# Designing an antibody against RsbU

Our target is the Sigma-B regulation protein RsbU, a phosphoserine phosphatase from Cohnella.

Target sequence, whose residues carry no prefix: MSAPVTNDGYGGVSTVGRLLLMQDDLIQEADEAFCRLFGFTPHALTGIRFESILTRASQILYQLHFSPSLRLNGKVEEGRFTLKSGRAETVKIVVAAIAIQEGNEACYELLICQDR

Starting Fv, with heavy (H:) and light (L:) chains each numbered sequentially: VH: EVKLVESGGGLVQPGGSLRLSCATSGFNFETYNMAWVRQPPGKALEWLAFIRHELLGETTDYSASVKGRFTISRDNSQSILYLQMNTLRAEDSATYYCARLRPFRKSIHYWGQGTLVTVSA VL: QVLMTQTPLSLPVSLGDQASISCRSSQSLDYGGFPPYLEWYLQKPGQSPKLLIYKVSNRASGVPDRFSGSGSGTDFTLKISRVEAEDLGVYYCFQRSHSPPTFGGGTKLEIK

This is the structural model for those sequences.
Amino acid sequence: MSAPVTNDGYGGVSTVGRLLLMQDDLIQEADEAFCRLFGFTPHALTGIRFESILTRASQILYQLHFSPSLRLNGKVEEGRFTLKSGRAETVKIVVAAIAIQEGNEACYELLICQDR
Amino acid sequence: EVKLVESGGGLVQPGGSLRLSCATSGFNFETYNMAWVRQPPGKALEWLAFIRHELLGETTDYSASVKGRFTISRDNSQSILYLQMNTLRAEDSATYYCARLRPFRKSIHYWGQGTLVTVSA
Amino acid sequence: QVLMTQTPLSLPVSLGDQASISCRSSQSLDYGGFPPYLEWYLQKPGQSPKLLIYKVSNRASGVPDRFSGSGSGTDFTLKISRVEAEDLGVYYCFQRSHSPPTFGGGTKLEIK
């Protein structure tokens, strides 16, 4: 079996990885593109806070600006952070996010790509 | 409270065109991936086309059977999904469903009631 | 394109029976060690389809636990442990691991 580079769940190749976060910023799910782009396995991500895979400077920016804006406005179109990848490398990323509702749970979908 | 209402179906001659509309309400349309699926009378479902939400650039994908003839599009300000169908053939006769995908998991969760397209002379 | 073959085409049952529906793909749906994008839909007479199962084995919200999905590679199964009248209709498997996404031909679950 040959593994593709990325997959968005409709057979396409994607340079955008996606995370599903709970309101407390715990990662509930990562898509295949995120895991392959940034070197994670899905079980390594489930149940940890998203900020824990950012550098400390990026954790501060996320907590002070990005997360509150997302809660207030339901959408953030762009945030720039540095990710600690599953390959033990730092990677600059661009993040967009939307608040979504699944049944009676409010969640966030994060769209993440490399910042070149 | 989520509502998807297709319209624009009808009788058309081979080679003709139709534009289907799907009026949506009860959700923030611009943040949802959307699709069209059809079902010929008495036959299986067929996936046709998919359009991604605003933050994913509204990029599209098509089945081979309709690529080049059909165009999926969206008007996020009016919360309407469209399917422009050109060069229609008899095998395009079907009920056409508008569909909203689940935000993250992208399963087809909400379906409209469908609109019937009949292509015959 | 990936061909999805469902068997049987028609499955007559008595209420309370266990039912088993097979879906076979022409190519493996395995993708990078992740569960395949394989889903099951039920279309009741005169209605639009409804999602039952996603990613092989996960029940959608509101779907009773008598429905279960399993499988990997090219072979997938939907089981109904005790068929109820509300379960009657046409079942479709659907893959979106490969472009374009494709449905199976359907299996009609009906009273014998």
């Amino acid at each position: 079996m040959s593994a593709p580079v990325t997959n968005d769940g409709y057979g396409g190749v994607s340079t955008v990885g996606r995370l599903l976060l709970m309101q407390d910023d715990l990662i509930q799910e990562a898509d295949e593109a995120f895991c392959r782009l940034f070197g994670f396995t899905p079980h390594a991500l489930t149940g940890i806070r998203f900020e824990s895979i950012l550098t400390r400077a990026s954790q501060i920016l996320y907590q002070l600006h990005f997360s509150p804006s997302l809660r207030l406005n339901g959408k953030v179109e762009e945030g720039r952070f540095t990710l600690k990848s599953g390959r033990a490398e730092t990677v600059k990323i661009v993040v967009a996010a939307i608040a979504i509702q699944e049944g009676n749970e409010a969640c966030y979908e994060l769209l993440i790509c490399q910042d070149r | 409270e989520v509502k998807l209402v297709e319209s624009g179906g009808g009788l058309v001659q081979p080679g003709g065109s139709l534009r289907l509309s799907c009026a949506t309400s009860g959700f923030n349309f611009e943040t949802y991936n959307m699709a069209w699926v059809r079902q010929p009378p008495g036959k299986a479902l067929e996936w046709l086309a998919f359009i991604r939400h605003e933050l994913l650039g509204e990029t599209t994908d098509y089945s081979a059977s309709v690529k080049g003839r059909f165009t999926i599009s969206r008007d996020n300000s009016q919360s309407i999904l469209y399917l422009q169908m050109n060069t229609l053939r008899a095998e395009d006769s079907a009920t056409y469903y508008c569909a909203r995908l689940r935000p993250f998991r992208k399963s087809i969760h909400y379906w409209g009631q469908g609109t019937l397209v009949t292509v015959s002379a | 394109q990936v061909l999805m073959t469902q068997t049987p085409l028609s499955l007559p049952v008595s209420l309370g029976d266990q039912a088993s529906i097979s879906c076979r793909s022409s190519q493996s749906l395995d993708y990078g060690g992740f569960p395949p994008y394989l889903e099951w839909y039920l279309q009741k007479p005169g209605q639009s389809p409804k999602l039952l199962i996603y990613k092989v084995s996960n029940r959608a919200s509101g779907v009773p636990d008598r429905f279960s999905g399993s499988g990997s590679g090219t072979d997938f199964t939907l089981k109904i442990s005790r068929v109820e009248a509300e379960d009657l209709g046409v079942y479709y498997c659907f893959q979106r691991s490969h472009s374009p996404p494709t449905f199976g031909g359907g299996t009609k679950l009906e009273i014998k």

Every structure and effect we discuss is a model's prediction, plausible but never measured.

## 1. H:Lys106Asn

We evaluate the H:Lys106Asn variant; the predicted verdict is beneficial. In CDR-H3, asparagine keeps the lysine's hydrogen bonds to the Asp8 and Tyr10 backbone, and its packing against Tyr10. It gives up a salt bridge to Asp8, but also removes a positive charge beside Arg18, and that relief probably outweighs the loss. This becomes our parent sequence.

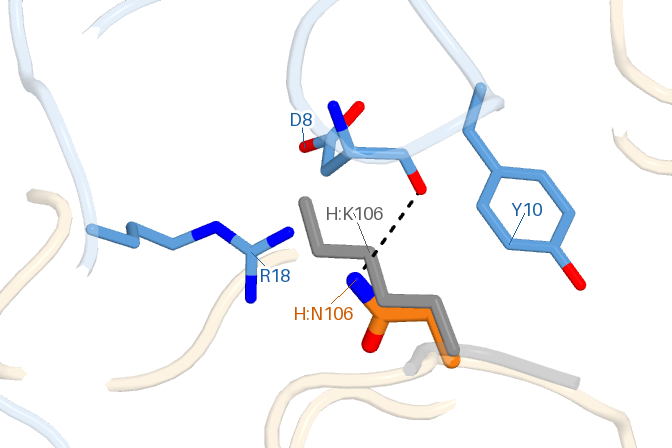
H:Lys106Asn beside Asp8, Tyr10 and Arg18, with the old side chain gray, the new one orange and the target blue. Only one of the repeated predictions is pictured each time, with dashes for its possible hydrogen bonds; a bond that most other predictions lack is treated as absent in the text.

## 2. H:Leu101Arg

Here's what H:Leu101Arg does in the model: it leaves affinity about unchanged. This CDR-H3 position trades packing on Tyr10 for a salt bridge to Asp8. The binder shifts, and H:Trp47, H:Phe50 and H:Asn106 also leave Tyr10, so gains and losses seem to cancel. We keep the leucine.

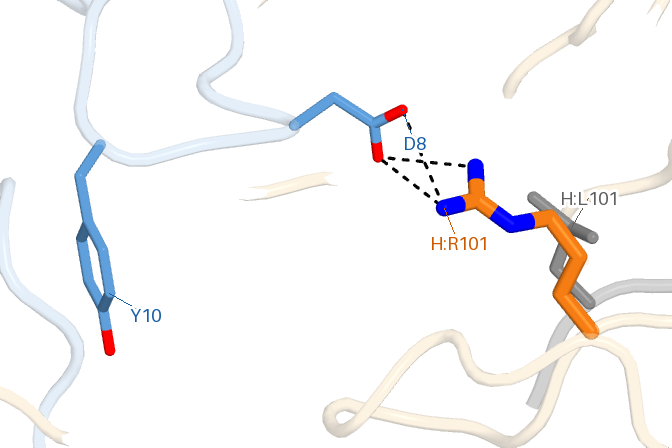
H:Leu101Arg with Asp8 and Tyr10.

## 3. H:Arg52Lys

My read on H:Arg52Lys is a probable loss in predicted affinity. Both side chains reach from CDR-H2 to form a salt bridge with Asp8, so the contacts don't explain the difference. Arginine's broader guanidinium group may hold the carboxylate better, and it stays.

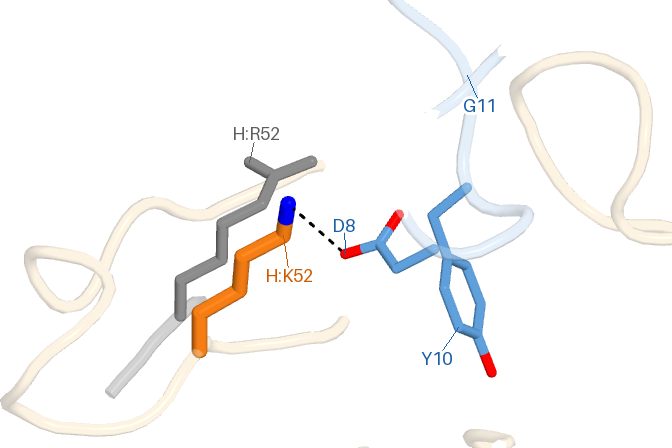
H:Arg52Lys near Asp8, Tyr10 and Gly11.

## 4. H:Glu54Ile/H:Leu101Phe

For the H:Glu54Ile/H:Leu101Phe variant, the computed verdict is detrimental. Isoleucine removes a CDR-H2 negative charge near Glu77 but only grazes Lys75 and Ile98. Phenylalanine finds no steady partner, and both positions 101 and 106 of the heavy chain lose their Tyr10 packing. That may be the cost, though we can't separate the mutations. We keep neither.

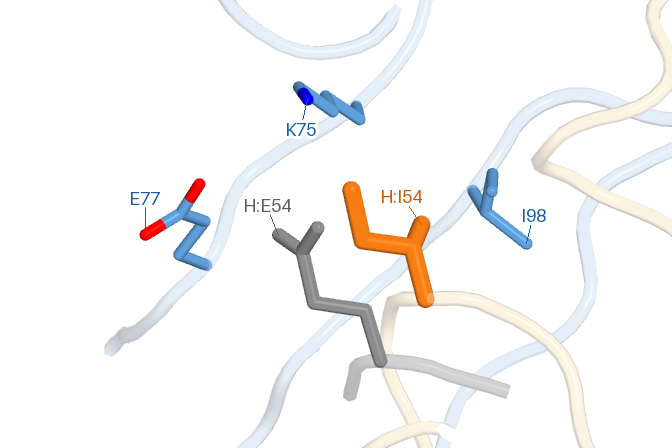
H:Glu54Ile among Lys75, Glu77 and Ile98.

## 5. L:Tyr31Ser/L:Arg96Ser

What does L:Tyr31Ser/L:Arg96Ser do to this binder? Predicted affinity holds about level. In CDR-L1, we lose the tyrosine's contacts with Pro4, Thr6 and Glu32. In CDR-L3, serine still touches Tyr10 but gives up Gly9 and a hydrogen bond to the Asp8 backbone. New heavy-chain hydrogen bonds to Gly12 and Glu109 may compensate. The parent sequence stands.

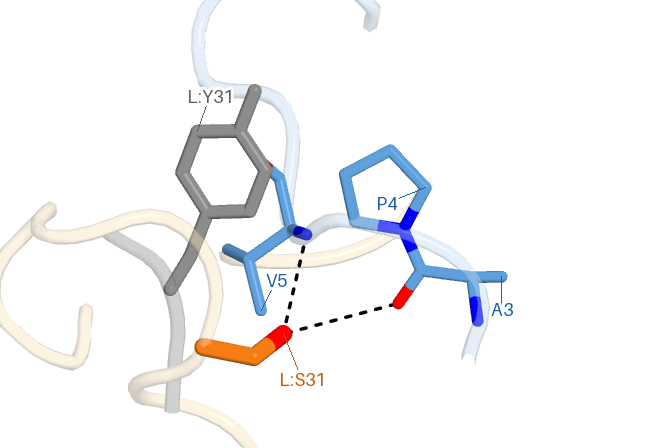
L:Tyr31Ser near Ala3, Pro4 and Val5, with the old binder overlaid on the new pose.

## 6. H:Leu56Ala/L:Tyr37Lys

I read H:Leu56Ala/L:Tyr37Lys as a likely gain in modelled affinity. The CDR-L1 tyrosine rests on Asp8 and Gly9, whereas lysine forms salt bridges with Asp8 and Glu32, a natural match for this acidic patch. In CDR-H2, alanine largely withdraws from Leu111, while neighboring H:Leu55 picks up Ala96 and Ala97. Either mutation could be responsible, and both enter the parent sequence.

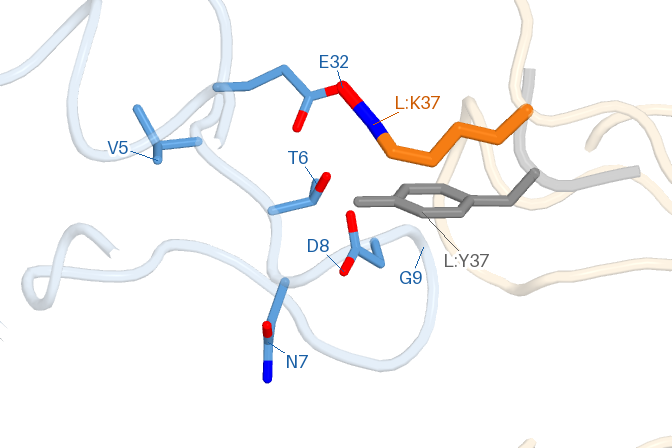
L:Tyr37Lys with the Val5 to Gly9 stretch and Glu32.

## 7. H:Phe50Asp/H:Phe104Leu

We turn to H:Phe50Asp/H:Phe104Leu; the predicted verdict is strongly detrimental. Aspartate in CDR-H2 scarcely reaches Tyr10, where the phenylalanine packs. Leucine in CDR-H3 keeps part of its patch and adds Asp31, but loses Leu20, Glu109 and the backbone hydrogen bond to Arg18. The binder also shifts. Removing two aromatic anchors at once is probably too much, and we discard the pair.

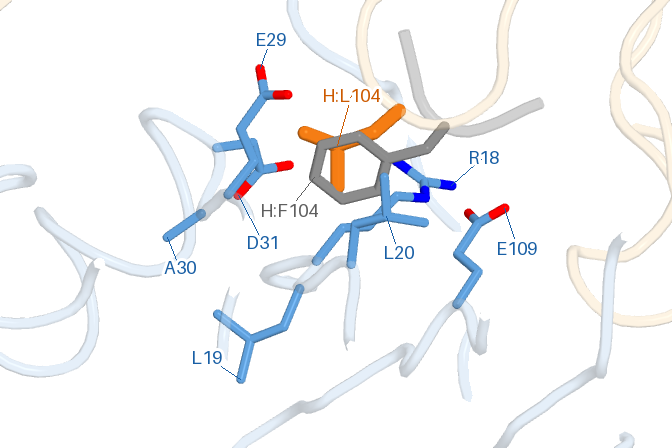
H:Phe104Leu with Arg18, Leu19, Leu20, Glu29, Ala30, Asp31 and Glu109.

## 8. H:Asn33Tyr

Here's what H:Asn33Tyr does: it lowers predicted affinity. The CDR-H1 asparagine has no steady contact, while tyrosine packs on Asp8 and hydrogen-bonds to it. Elsewhere, H:Asp61 leaves Tyr10 and Gly11, and L:Lys37 moves its packing from Asp8 to Gly9. The ring may crowd this loop, but the contacts give no clear answer. Asparagine stays.

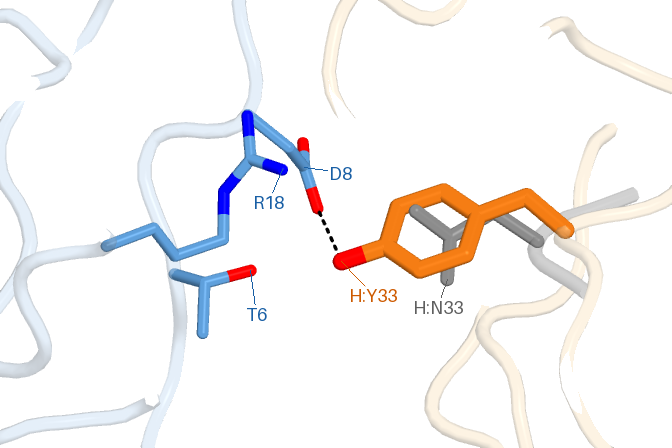
H:Asn33Tyr near Thr6, Asp8 and Arg18.

## 9. H:Phe104Val/L:Lys37Thr

My read on H:Phe104Val/L:Lys37Thr is that predicted affinity probably falls. Valine still touches the phenylalanine's patch but lacks its backbone hydrogen bond to Arg18. Threonine, short and neutral, loses the salt bridges to Asp8 and Glu32. Either loss could matter, and we take neither mutation forward.

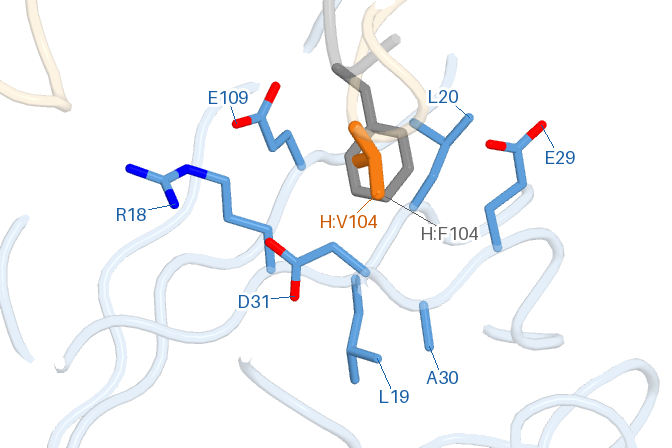
H:Phe104Val beside Arg18 to Leu20, Glu29 to Asp31, and Glu109.

## 10. H:Leu55Ile

We evaluate H:Leu55Ile; the computed verdict is inconsequential. The CDR-H2 leucine lies across Lys75, Glu77, Ala96, Ala97, Ile98 and Leu111. Isoleucine retains only Lys75, Ala96 and Ile98, but a new salt bridge from H:Glu54 to Lys75 may make up the difference. We stay with leucine.

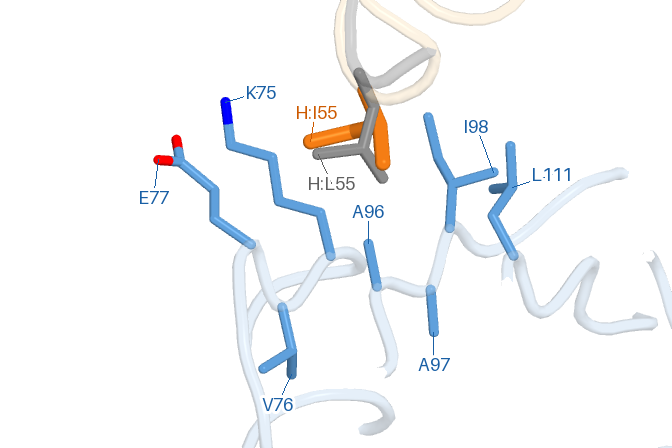
H:Leu55Ile with Lys75 to Glu77, Ala96 to Ile98, and Leu111.

## 11. H:Glu54Asn/H:Pro103Ile

And what does H:Glu54Asn/H:Pro103Ile do? It reduces modelled affinity. Asparagine loses the glutamate's faint contact with Lys75, while isoleucine packs on Ile100 as proline does. H:Leu55 leaves Lys75 and Leu111, and H:Arg105 loses its salt bridge to Glu102. Perhaps proline's rigidity helps shape CDR-H3, but this pair cannot establish that. The parent sequence is unchanged.

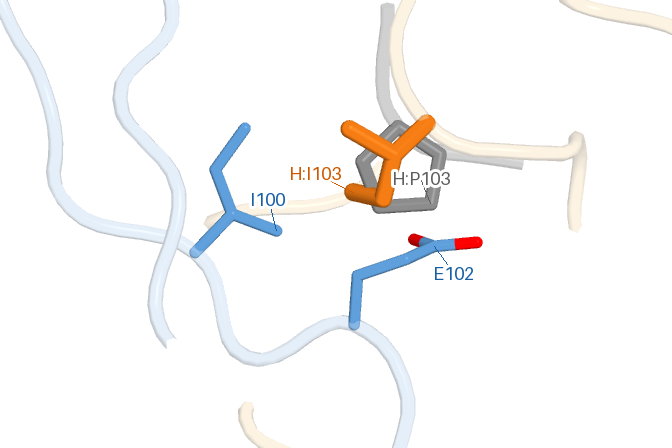
H:Pro103Ile next to Ile100 and Glu102.

## 12. H:Phe104Tyr/L:Phe34Tyr

With H:Phe104Tyr/L:Phe34Tyr, I read probably no real difference in predicted affinity. H:Tyr104 preserves the Arg18 hydrogen bond and most of the packing, losing Ala30 but bonding to the Asp31 backbone. In CDR-L1, L:Tyr34 covers Glu32, Cys35 and Pro42 just as before. The added hydroxyls seem tolerated without net benefit, so we keep both phenylalanines.

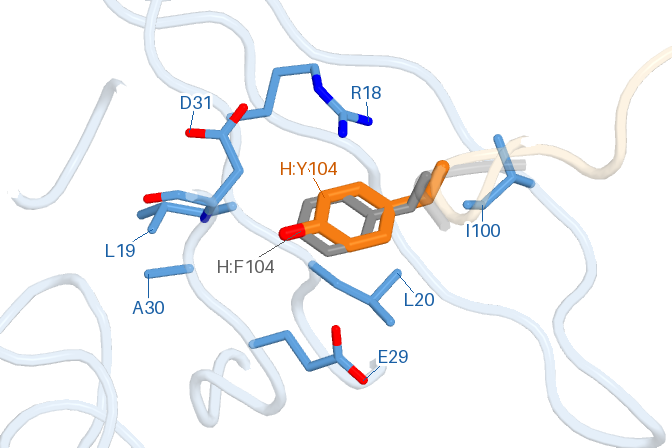
H:Phe104Tyr with Arg18 to Leu20, Glu29 to Asp31, and Ile100.

## 13. L:His98Lys

For the L:His98Lys variant, the predicted verdict is beneficial. The CDR-L3 histidine only brushes Gly9. Lysine hydrogen-bonds to Ser2 and packs on Ala3 and Val5, so its long, flexible chain appears to secure the target's N-terminal stretch. Around Asp8, L:Lys37 lets go while H:Phe50, H:Arg52 and H:Asn106 engage. This is our new parent sequence.

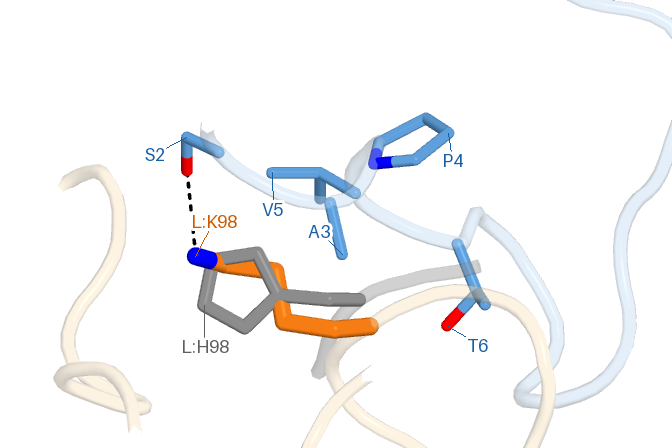
L:His98Lys alongside Ser2 through Thr6.

## 14. L:Arg96Glu/L:Ser97Thr

Here's what L:Arg96Glu/L:Ser97Thr does: it sharply lowers predicted affinity. In the parent sequence, both CDR-L3 residues hydrogen-bond to Thr6 through their backbones, and arginine packs on Gly9 and Tyr10. Now those bonds vanish, glutamate hardly touches the loop, and H:Leu101 leaves Tyr10. An acid may sit poorly so near Asp8, though threonine could share the blame. We reject both.

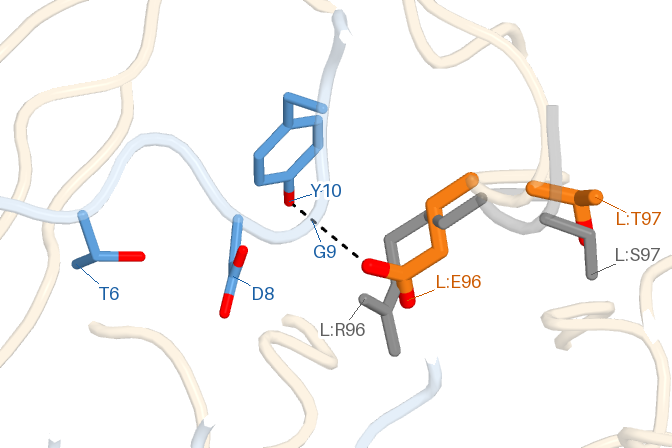
L:Arg96Glu/L:Ser97Thr with Thr6, Asp8, Gly9 and Tyr10.

## 15. H:Phe50Ile/H:Arg105Gly

My read on H:Phe50Ile/H:Arg105Gly is a likely large loss in computed affinity. Isoleucine keeps Tyr10 but loses Asp8. Glycine removes the CDR-H3 salt bridge to Glu29 and may loosen the loop, since H:Phe104 also leaves Glu109. We can't apportion the damage, and neither mutation is kept.

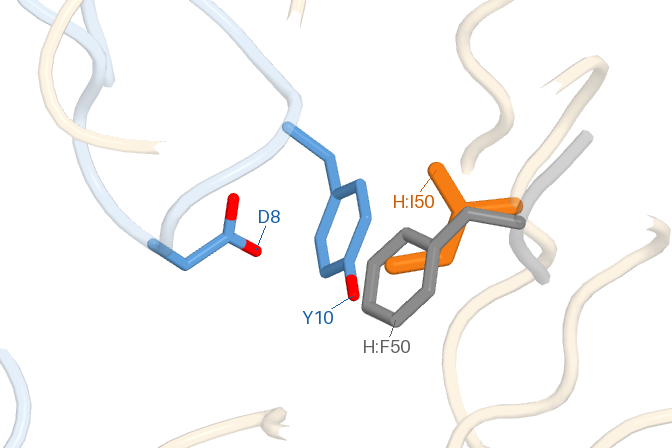
H:Phe50Ile beside Asp8 and Tyr10.

## 16. L:Gly33Ala/L:Arg96Asp

We evaluate L:Gly33Ala/L:Arg96Asp; the predicted verdict is strongly detrimental. Alanine firms up a faint CDR-L1 contact with Pro42, but aspartate keeps none of the arginine's contacts with Thr6, Gly9 and Tyr10. The binder shifts, pulling H:Trp47 and H:Leu101 off Tyr10. Again an acid here accompanies a weakened hold on that loop, and we keep the parent sequence.

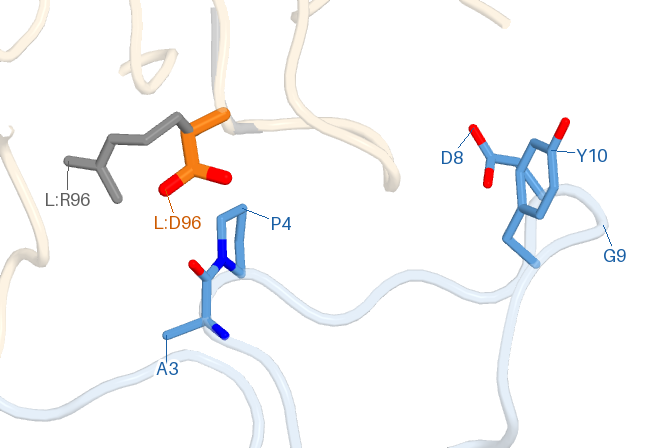
L:Arg96Asp near Ala3, Pro4, Asp8, Gly9 and Tyr10.

## 17. H:Pro103Ile/L:Arg96Asn

What does H:Pro103Ile/L:Arg96Asn do? It greatly lowers modelled affinity. Isoleucine extends its packing from Ile100 to Leu20, Glu102 and Glu109, while asparagine keeps Tyr10 but loses Thr6 and Gly9. The pose moves, and H:Leu101 again leaves Tyr10. Asparagine is neutral, and serine is tolerated in variant 5, so charge alone can't explain light-chain position 96. Its Thr6 bond may matter in this parent sequence, but it never changes alone. We keep neither mutation.

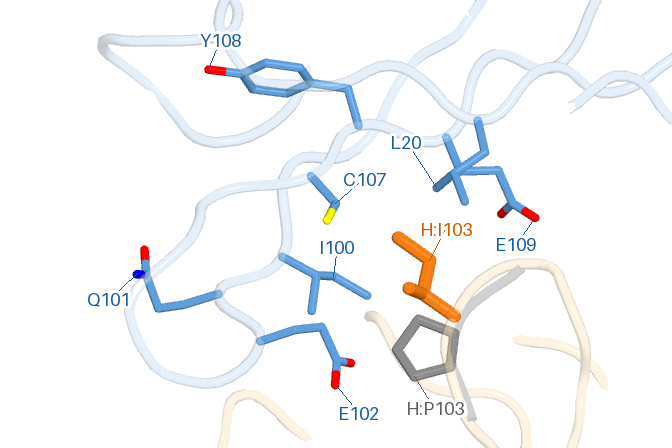
H:Pro103Ile among Leu20, Ile100 to Glu102, and Cys107 to Glu109.

## What this target wants

Our best design carries H:Leu56Ala/H:Lys106Asn/L:Tyr37Lys/L:His98Lys. It is predicted to bind far better than the start, with a confidently modelled interface.

Final sequence: VH: EVKLVESGGGLVQPGGSLRLSCATSGFNFETYNMAWVRQPPGKALEWLAFIRHELAGETTDYSASVKGRFTISRDNSQSILYLQMNTLRAEDSATYYCARLRPFRNSIHYWGQGTLVTVSA VL: QVLMTQTPLSLPVSLGDQASISCRSSQSLDYGGFPPKLEWYLQKPGQSPKLLIYKVSNRASGVPDRFSGSGSGTDFTLKISRVEAEDLGVYYCFQRSKSPPTFGGGTKLEIK

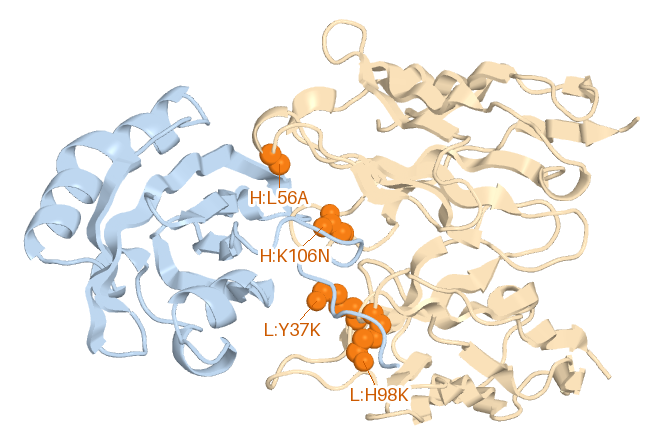
The final complex, with the target pale blue, the binder pale orange and the mutated side chains as orange spheres.

The predictions favor a close hold on the target's N-terminal loop. H:Trp47, H:Phe50, H:Leu101 and L:Arg96 surround Tyr10, and Asp8 prefers arginine to lysine at H:52. Neutral asparagine suits H:106, near Arg18. Lysine at L:98 reaches Ser2, Ala3 and Val5, while the CDR-L3 backbone pairs with Pro4 and Thr6.

On the target's strands, they favor an aromatic ring at H:104 over Arg18 to Leu20, an aliphatic side chain at H:55 by Ala96 and Ile98, and proline at H:103 against Ile100. Positive charges meet the acidic residues: H:Arg102 takes Glu102, H:Arg105 and L:Lys55 take Glu29, and L:Lys37 takes Glu32.

They argue against tyrosine at H:33 and, with the caution due to paired mutations, against losing the rings at H:50 and H:104, glycine at H:105, and acids or asparagine at L:96. Above all, they suggest we avoid buying a new contact at the price of the packing around Tyr10.